The binder covers a mostly helical patch of MazG, an archaeal nucleotide pyrophosphohydrolase. Phenylalanine and leucine side chains form a hydrophobic surface there, bordered by polar and acidic residues. The binder is a nanobody, numbered sequentially along its chain, and every mutation below is made in it. All structures and changes in binding come from computation, not experiment.

Target sequence: MRCDLEELQKFVESEYFLKDFNRGVEATALWFVEEVGELAEAIIKGEGLEEEFADVLAWLLSLANLLNVDLCEAFKKKYLERTRRGAPP

Starting nanobody: QVQLQESGGGLVQPGGSLRLSCAASGTTFSNYPTGWYRQAPGKERELVASITSRGRTYYAESVEGRFTISRDNVKNTLYLQMNSLKPEDTAMYYCRDILYGSWGQGTQVTVSS

Modelled complex:
Amino acid sequence: MRCDLEELQKFVESEYFLKDFNRGVEATALWFVEEVGELAEAIIKGEGLEEEFADVLAWLLSLANLLNVDLCEAFKKKYLERTRRGAPP
Amino acid sequence: QVQLQESGGGLVQPGGSLRLSCAASGTTFSNYPTGWYRQAPGKERELVASITSRGRTYYAESVEGRFTISRDNVKNTLYLQMNSLKPEDTAMYYCRDILYGSWGQGTQVTVSS
Repeated sequence: MRCDLEELQKFVESEYFLKDFNRGVEATALWFVEEVGELAEAIIKGEGLEEEFADVLAWLLSLANLLNVDLCEAFKKKYLERTRRGAPP
Repeated sequence: QVQLQESGGGLVQPGGSLRLSCAASGTTFSNYPTGWYRQAPGKERELVASITSRGRTYYAESVEGRFTISRDNVKNTLYLQMNSLKPEDTAMYYCRDILYGSWGQGTQVTVSS
């Protein structure tokens, strides 16, 4: 995959972390929810989908950075590693 | 419950240095991002430095290059090294964990010419 979730999470941290920290976890979570609502509206209108998907992802990445969640590892533990053997790379 | 105690402030001449400390109980600094705020009389609090749980640091433009945030995970202590201090750095300084919003008493830094 050309786009790497780990790299996207690092990018969002480098660009937004100071602002996100100052905003705080609760306000950042509210902006994430607001952006999910904007994605739903884009679905209804049939326009702006790519932009709203990107915004939702960016806010999720910001929230994960504030809460010390590695999204790639969290997803792997929840959905992938229960079905994978510990084979070396 | 989380308790944070700032220390290390004082009176210093312009160009001087101070190192602030923040001791924590009820939380582990390495688990979540932490940061330092300051508040001068009559002004709003401003975030001056933050450190991620992985150790990456970010600074307000007004202090970048002069201040260094760091963490000692063995001592569970957050630090702010302040160099090249200016009168405009005079403020009460506070540490904060991203999850807990209570403010401690802070530590006063006074830079007088």

Each design is compared with the parent, the best design up to that point.

## Design 1

What do Asn31→Gln, Tyr32→Arg and Gly35→Ile do together? The design ranks far worse. In the parent's CDR1, Tyr32 rests on target Leu67, while Asn31 and Gly35 graze target Asn68 and Phe21. Isoleucine may crowd a space that suits glycine, but the variant cannot be placed reliably.

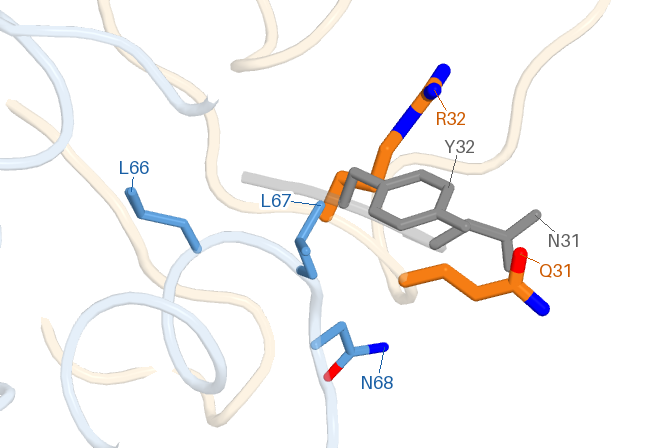
Tyr32→Arg and Asn31→Gln near target Leu67 and Asn68, with old side chains gray, new ones orange and target residues blue. Each close-up shows one of several predicted models, with close polar atoms joined by dashes; the text counts only contacts that most of the models share.

## Design 2

How do Ser50→Tyr, Arg96→Met and Ile98→Lys fare? Predicted affinity is far lower, and the binding position is uncertain. The parent's Ile98, in CDR3, lies against target Phe21, Val25 and Leu66, probably poor surroundings for a charge. Ser50 in CDR2 and, faintly, Arg96 also meet Phe21.

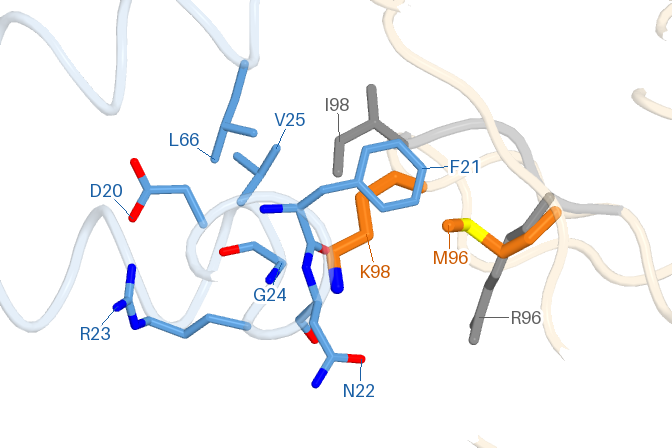
Ile98→Lys and Arg96→Met, laid onto the parent's pose, near target Phe21, Val25 and Leu66.

## Design 3

What follows from Asn31→Leu, Tyr32→Gly and Ser53→Ile? This is a far poorer predicted binder. Glycine removes the ring that covers target Leu67, and isoleucine cannot make Ser53's side-chain hydrogen bond from CDR2 to target Asn68. Without a dependable structure, the cause stays open.

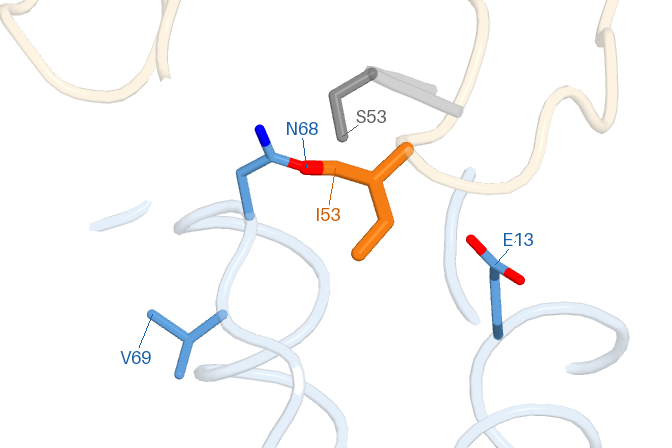
Ser53→Ile near target Asn68.

## Design 4

Where do Thr52→Phe, Arg56→Tyr and Ile98→Ser rank? Far below the parent, with no settled binding mode. In CDR2, a bulky ring replaces the threonine touching target Phe17, and the charge pairing with target Glu13 disappears. Serine also offers little hydrophobic surface at 98.

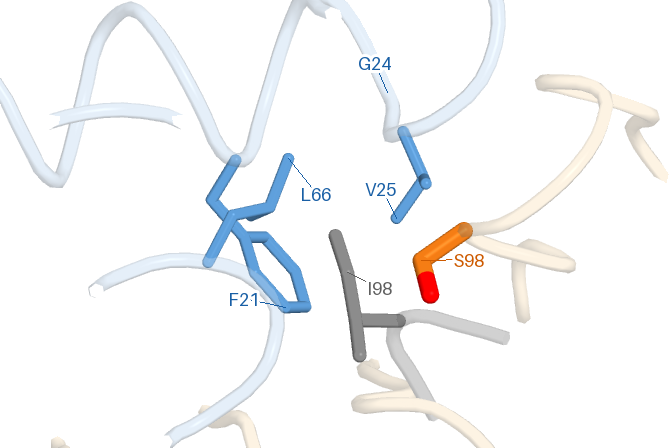
Ile98→Ser near target Phe21, Val25 and Leu66.

## Design 5

What is the effect of Ser50→Gly, Tyr59→Arg and Ile98→Glu? The predicted effect is strongly negative, and the complex is poorly defined. Burying glutamate among Ile98's hydrophobic partners is plausibly costly. Glycine also removes the side chain meeting target Phe21, while Tyr59 in CDR2 only skims target Leu18.

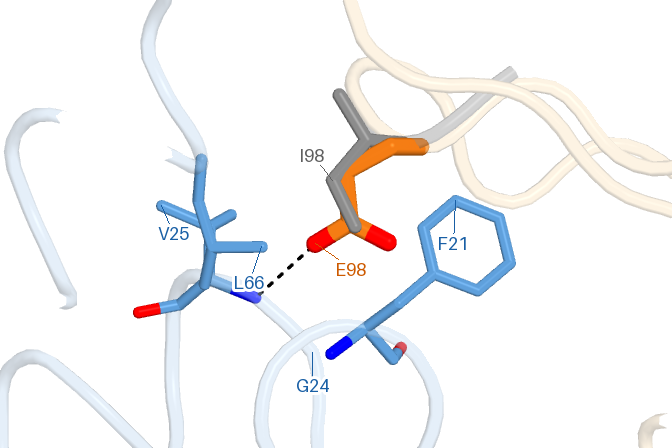
Ile98→Glu near target Phe21, Val25 and Leu66.

## Design 6

How do Tyr32→Ile, Pro33→Asp and Ser50→Asn compare? The design scores far below the parent. Pro33 in CDR1 nestles against target Phe17, Phe21 and Leu66, which offer aspartate no compensation for shedding water. This remains an inference, since no trustworthy pose emerges.

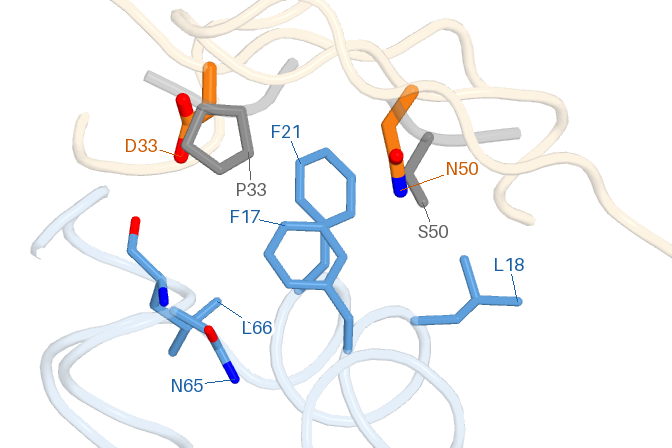
Pro33→Asp and Ser50→Asn near target Phe17, Phe21 and Leu66.

## Design 7

What happens with Ser30→Gly, Tyr58→Trp and Ile98→Leu? Predicted affinity is much lower, and placement is unreliable. Ser30 has no lasting contact, but Tyr58 in CDR2 hydrogen-bonds to target Glu13 and lies along Ser14 and Phe17. Tryptophan and leucine both preserve hydrophobicity, so shape may be the problem.

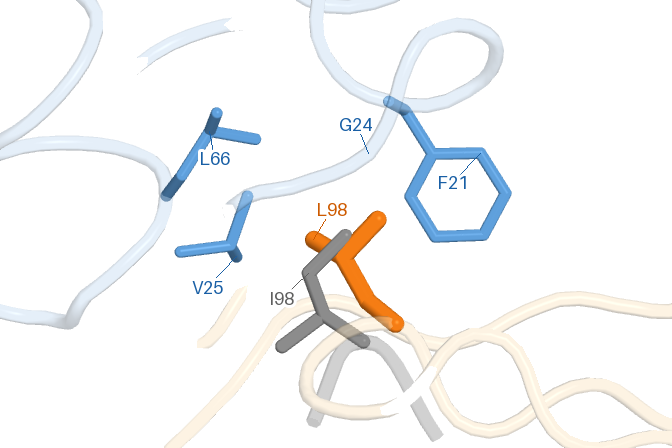
Ile98→Leu near target Phe21, Val25 and Leu66.

## Design 8

What do Tyr32→Arg, Pro33→Ala and Thr34→Leu do together? They give a better predicted binder, which becomes the parent. Ala33 keeps target Phe17 and Phe21 but releases Leu66, Arg32 leaves target Leu67, and Leu34 stays marginal. Elsewhere, binder Arg54 gains a hydrogen bond to target Asn68, and binder Arg96 settles against target Phe21. These gains may contribute, though no single mutation can take the credit. Arg32, also present in design 1, is evidently tolerable here.

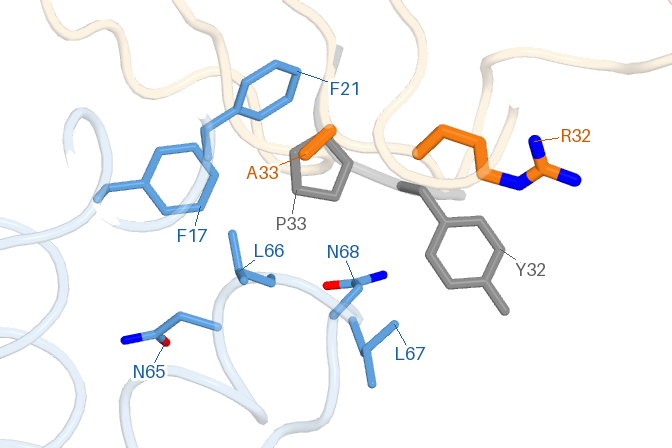
Pro33→Ala and Tyr32→Arg near target Phe17, Phe21, Leu66 and Leu67.

## Design 9

How do Leu34→Phe, Thr52→Val and Arg56→Ser fare? The design ranks worse. Phe34 remains peripheral and Val52 keeps threonine's contacts with target Glu13 and Phe17, but Ser56 loses the salt bridge to Glu13. Both contacts gained in design 8 also vanish, which may outweigh binder Arg54's pairing with target Asp70.

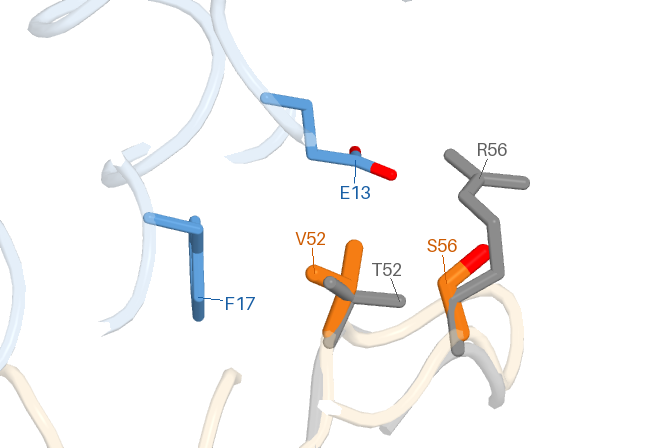
Thr52→Val and Arg56→Ser near target Glu13 and Phe17.

## Design 10

What follows from Ser53→Ala, Thr57→Gly and Ile98→Val? Predicted affinity is higher, and all three mutations carry forward into the new parent. Val98 holds target Phe21 and Leu66 with a smaller branched side chain. Ala53 touches target Asn68 without serine's hydrogen bond, position 57 stays off the interface, and binder Arg56 loses its salt bridge. The contacts do not explain the gain.

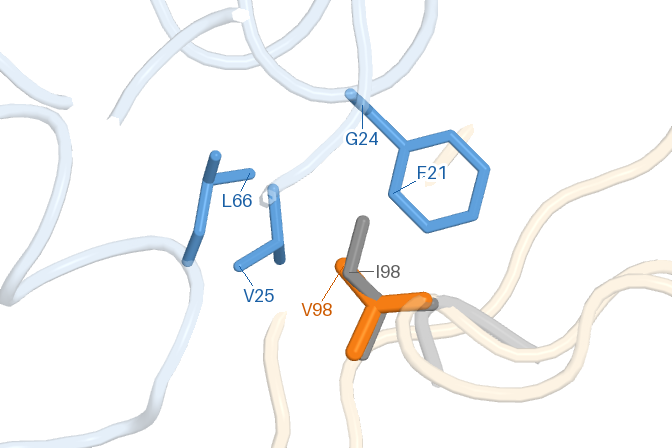
Ile98→Val near target Phe21 and Leu66.

## Design 11

Where do Asn31→Leu, Arg54→Lys and Tyr58→Ser rank? Below the parent. Asn31 now hydrogen-bonds to target Asn68, which leucine cannot do. Ser58 retains target Leu18 but gives up Glu13, Ser14 and Phe17. Position 54 is marginal either way, so those losses probably dominate, despite a restored salt bridge from binder Arg56 to target Glu13.

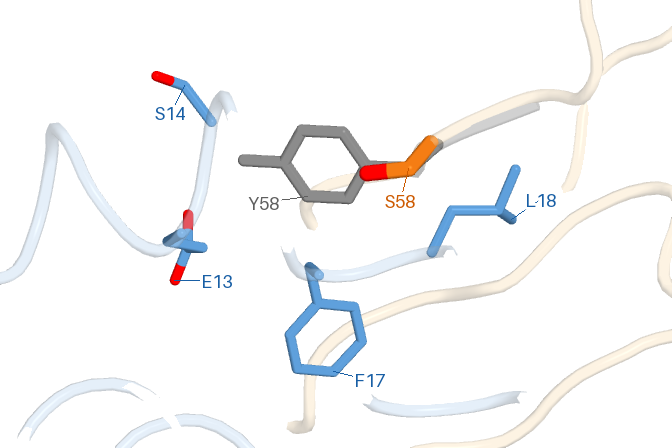
Tyr58→Ser near target Glu13, Ser14, Phe17 and Leu18.

## Design 12

What is the effect of Leu34→Val, Ser50→Phe and Tyr58→Ser? The predicted effect is strongly negative, leaving no credible pose. Ser50 sits against target Phe17 and Phe21, where another ring may not fit. Ser58 accompanies a smaller drop in design 11, which casts suspicion on Phe50 without isolating it.

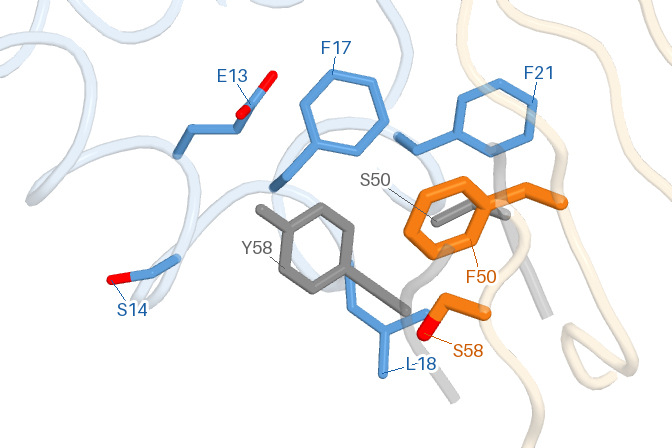
Ser50→Phe and Tyr58→Ser near target Glu13, Phe17 and Phe21.

## Design 13

How do Tyr58→Gly, Tyr59→Ala and Leu99→Pro compare? This is a much poorer predicted binder. Gly58 abandons tyrosine's hydrogen bond and packing, merely brushing target Leu18, while binder Arg56 picks up target Ser14. Positions 59 and 99 make only faint contacts, although proline could distort CDR3.

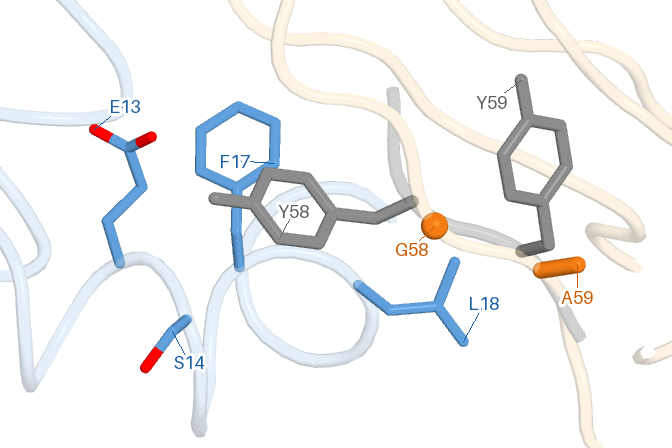
Tyr58→Gly and Tyr59→Ala near target Glu13, Phe17 and Leu18.

## Design 14

What happens with Asn31→Leu, Arg56→Ser and Tyr58→Ser? The design scores below the parent. Position 56 is only loosely near target Glu13 before and after. As in design 11, the hydrogen bonds to target Asn68 and Glu13 go, along with most of Tyr58's packing, suggesting that the shared mutations are responsible.

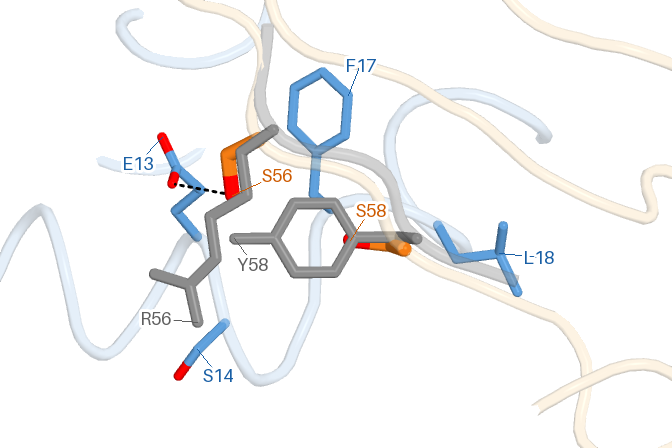
Tyr58→Ser and Arg56→Ser near target Glu13, Ser14 and Phe17.

## Design 15

What do Ala33→Leu, Tyr58→Phe and Tyr59→Leu do together? Predicted affinity is far lower. Phe58 preserves the ring contacts but lacks the hydroxyl for target Glu13. Leu33 reaches target Leu66, while binder Val98 loses that contact and binder Asn31 loses its hydrogen bond, hinting at crowding. New bonds from binder Arg56 to target Glu13 and Ser14 do not compensate.

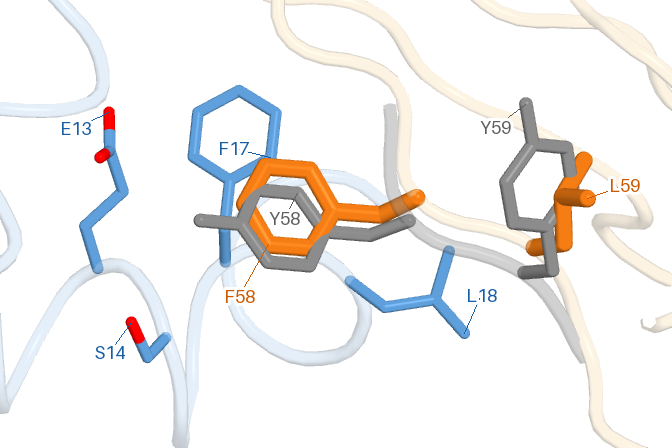
Tyr58→Phe and Tyr59→Leu near target Glu13, Phe17 and Leu18.

## Design 16

How do Asn31→Ser, Thr52→Leu and Val98→Gln fare? They rank worse. Ser31 seems too short to keep the hydrogen bond to target Asn68. Leu52 and Gln98 retain their predecessors' contacts, but glutamine brings a polar amide against target Phe21 and Leu66, probably at a cost.

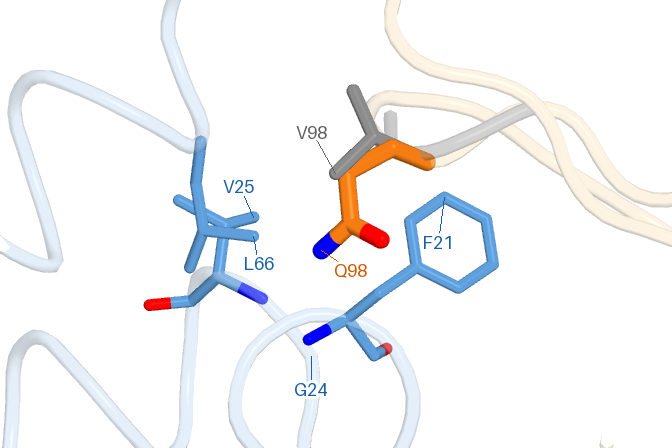
Val98→Gln near target Phe21 and Leu66.

## Design 17

What follows from Gly35→Ala, Tyr58→Phe and Tyr59→Trp? A poorer predicted binder results. Ala35 gains contact with target Phe21 as binder Leu47 loses it, and Trp59 stays peripheral. Binder Arg56 again engages target Glu13 and Ser14, yet Phe58 cannot hydrogen-bond to Glu13, again suggesting that tyrosine's hydroxyl matters.

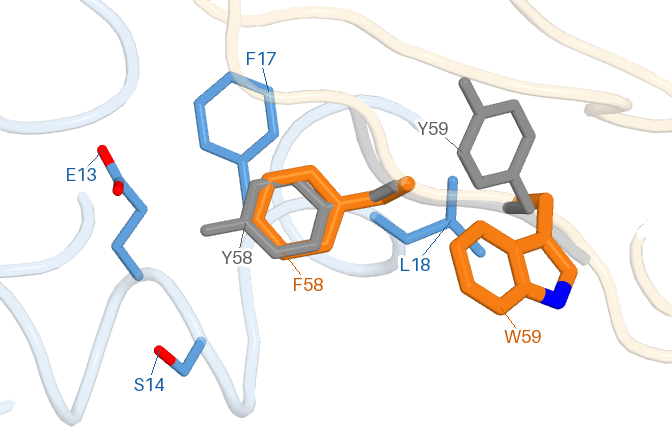
Tyr58→Phe and Tyr59→Trp near target Glu13, Ser14, Phe17 and Leu18.

## Design 18

Where do Thr28→Asp, Phe29→Leu and Tyr100→Thr rank? About level with the parent, which is retained. None of these CDR1 and CDR3 positions makes sustained contact before or after, and binder Val98's added touch on target Val25 brings no clear benefit.

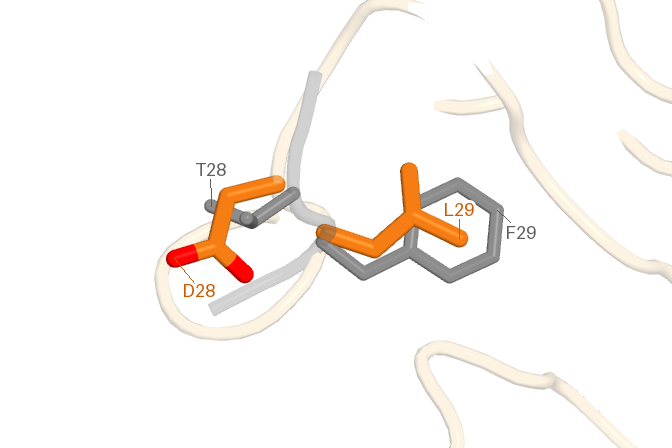
Thr28→Asp and Phe29→Leu, with no target residue close enough to draw.

## What the target wants

Design 10 is the best overall, ranking far above the start with a confidently predicted interface. It carries Tyr32→Arg, Pro33→Ala, Thr34→Leu, Ser53→Ala, Thr57→Gly and Ile98→Val.

Final nanobody: QVQLQESGGGLVQPGGSLRLSCAASGTTFSNRALGWYRQAPGKERELVASITARGRGYYAESVEGRFTISRDNVKNTLYLQMNSLKPEDTAMYYCRDVLYGSWGQGTQVTVSS

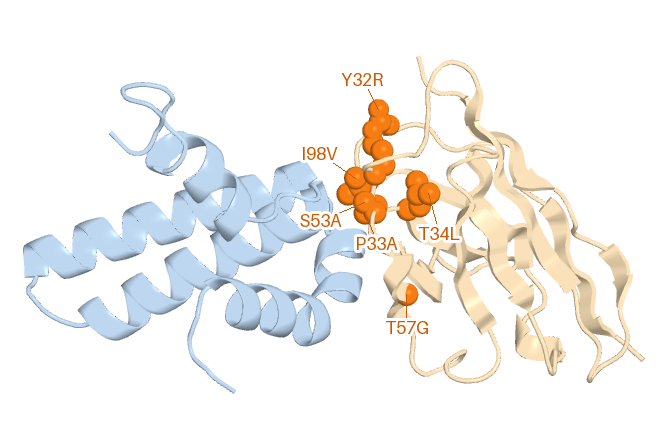
The final complex, with the target pale blue, the binder pale orange and side chains that differ from the start as orange spheres.

The predictions favor compact binder side chains over the target's Phe17, Phe21 and Leu66: alanine at 33, serine at 50, threonine at 52 and valine at 98. Framework Tyr37 and Leu47, never mutated, complete the cover of target Phe21, with Tyr37 hydrogen-bonding to target Asn22.

At the edges, they favor binder Tyr58, whose ring lies along the helix while its hydroxyl meets target Glu13, and binder Asn31, which hydrogen-bonds to target Asn68 beside a small Ala53. Salt bridges from binder Arg54 and Arg56 appear dispensable.

Because mutations always come in groups, these preferences are inferences. They argue against charge or added bulk at 33, polar or charged residues at 98, rings at 50 or 52, and replacing Asn31 or Tyr58.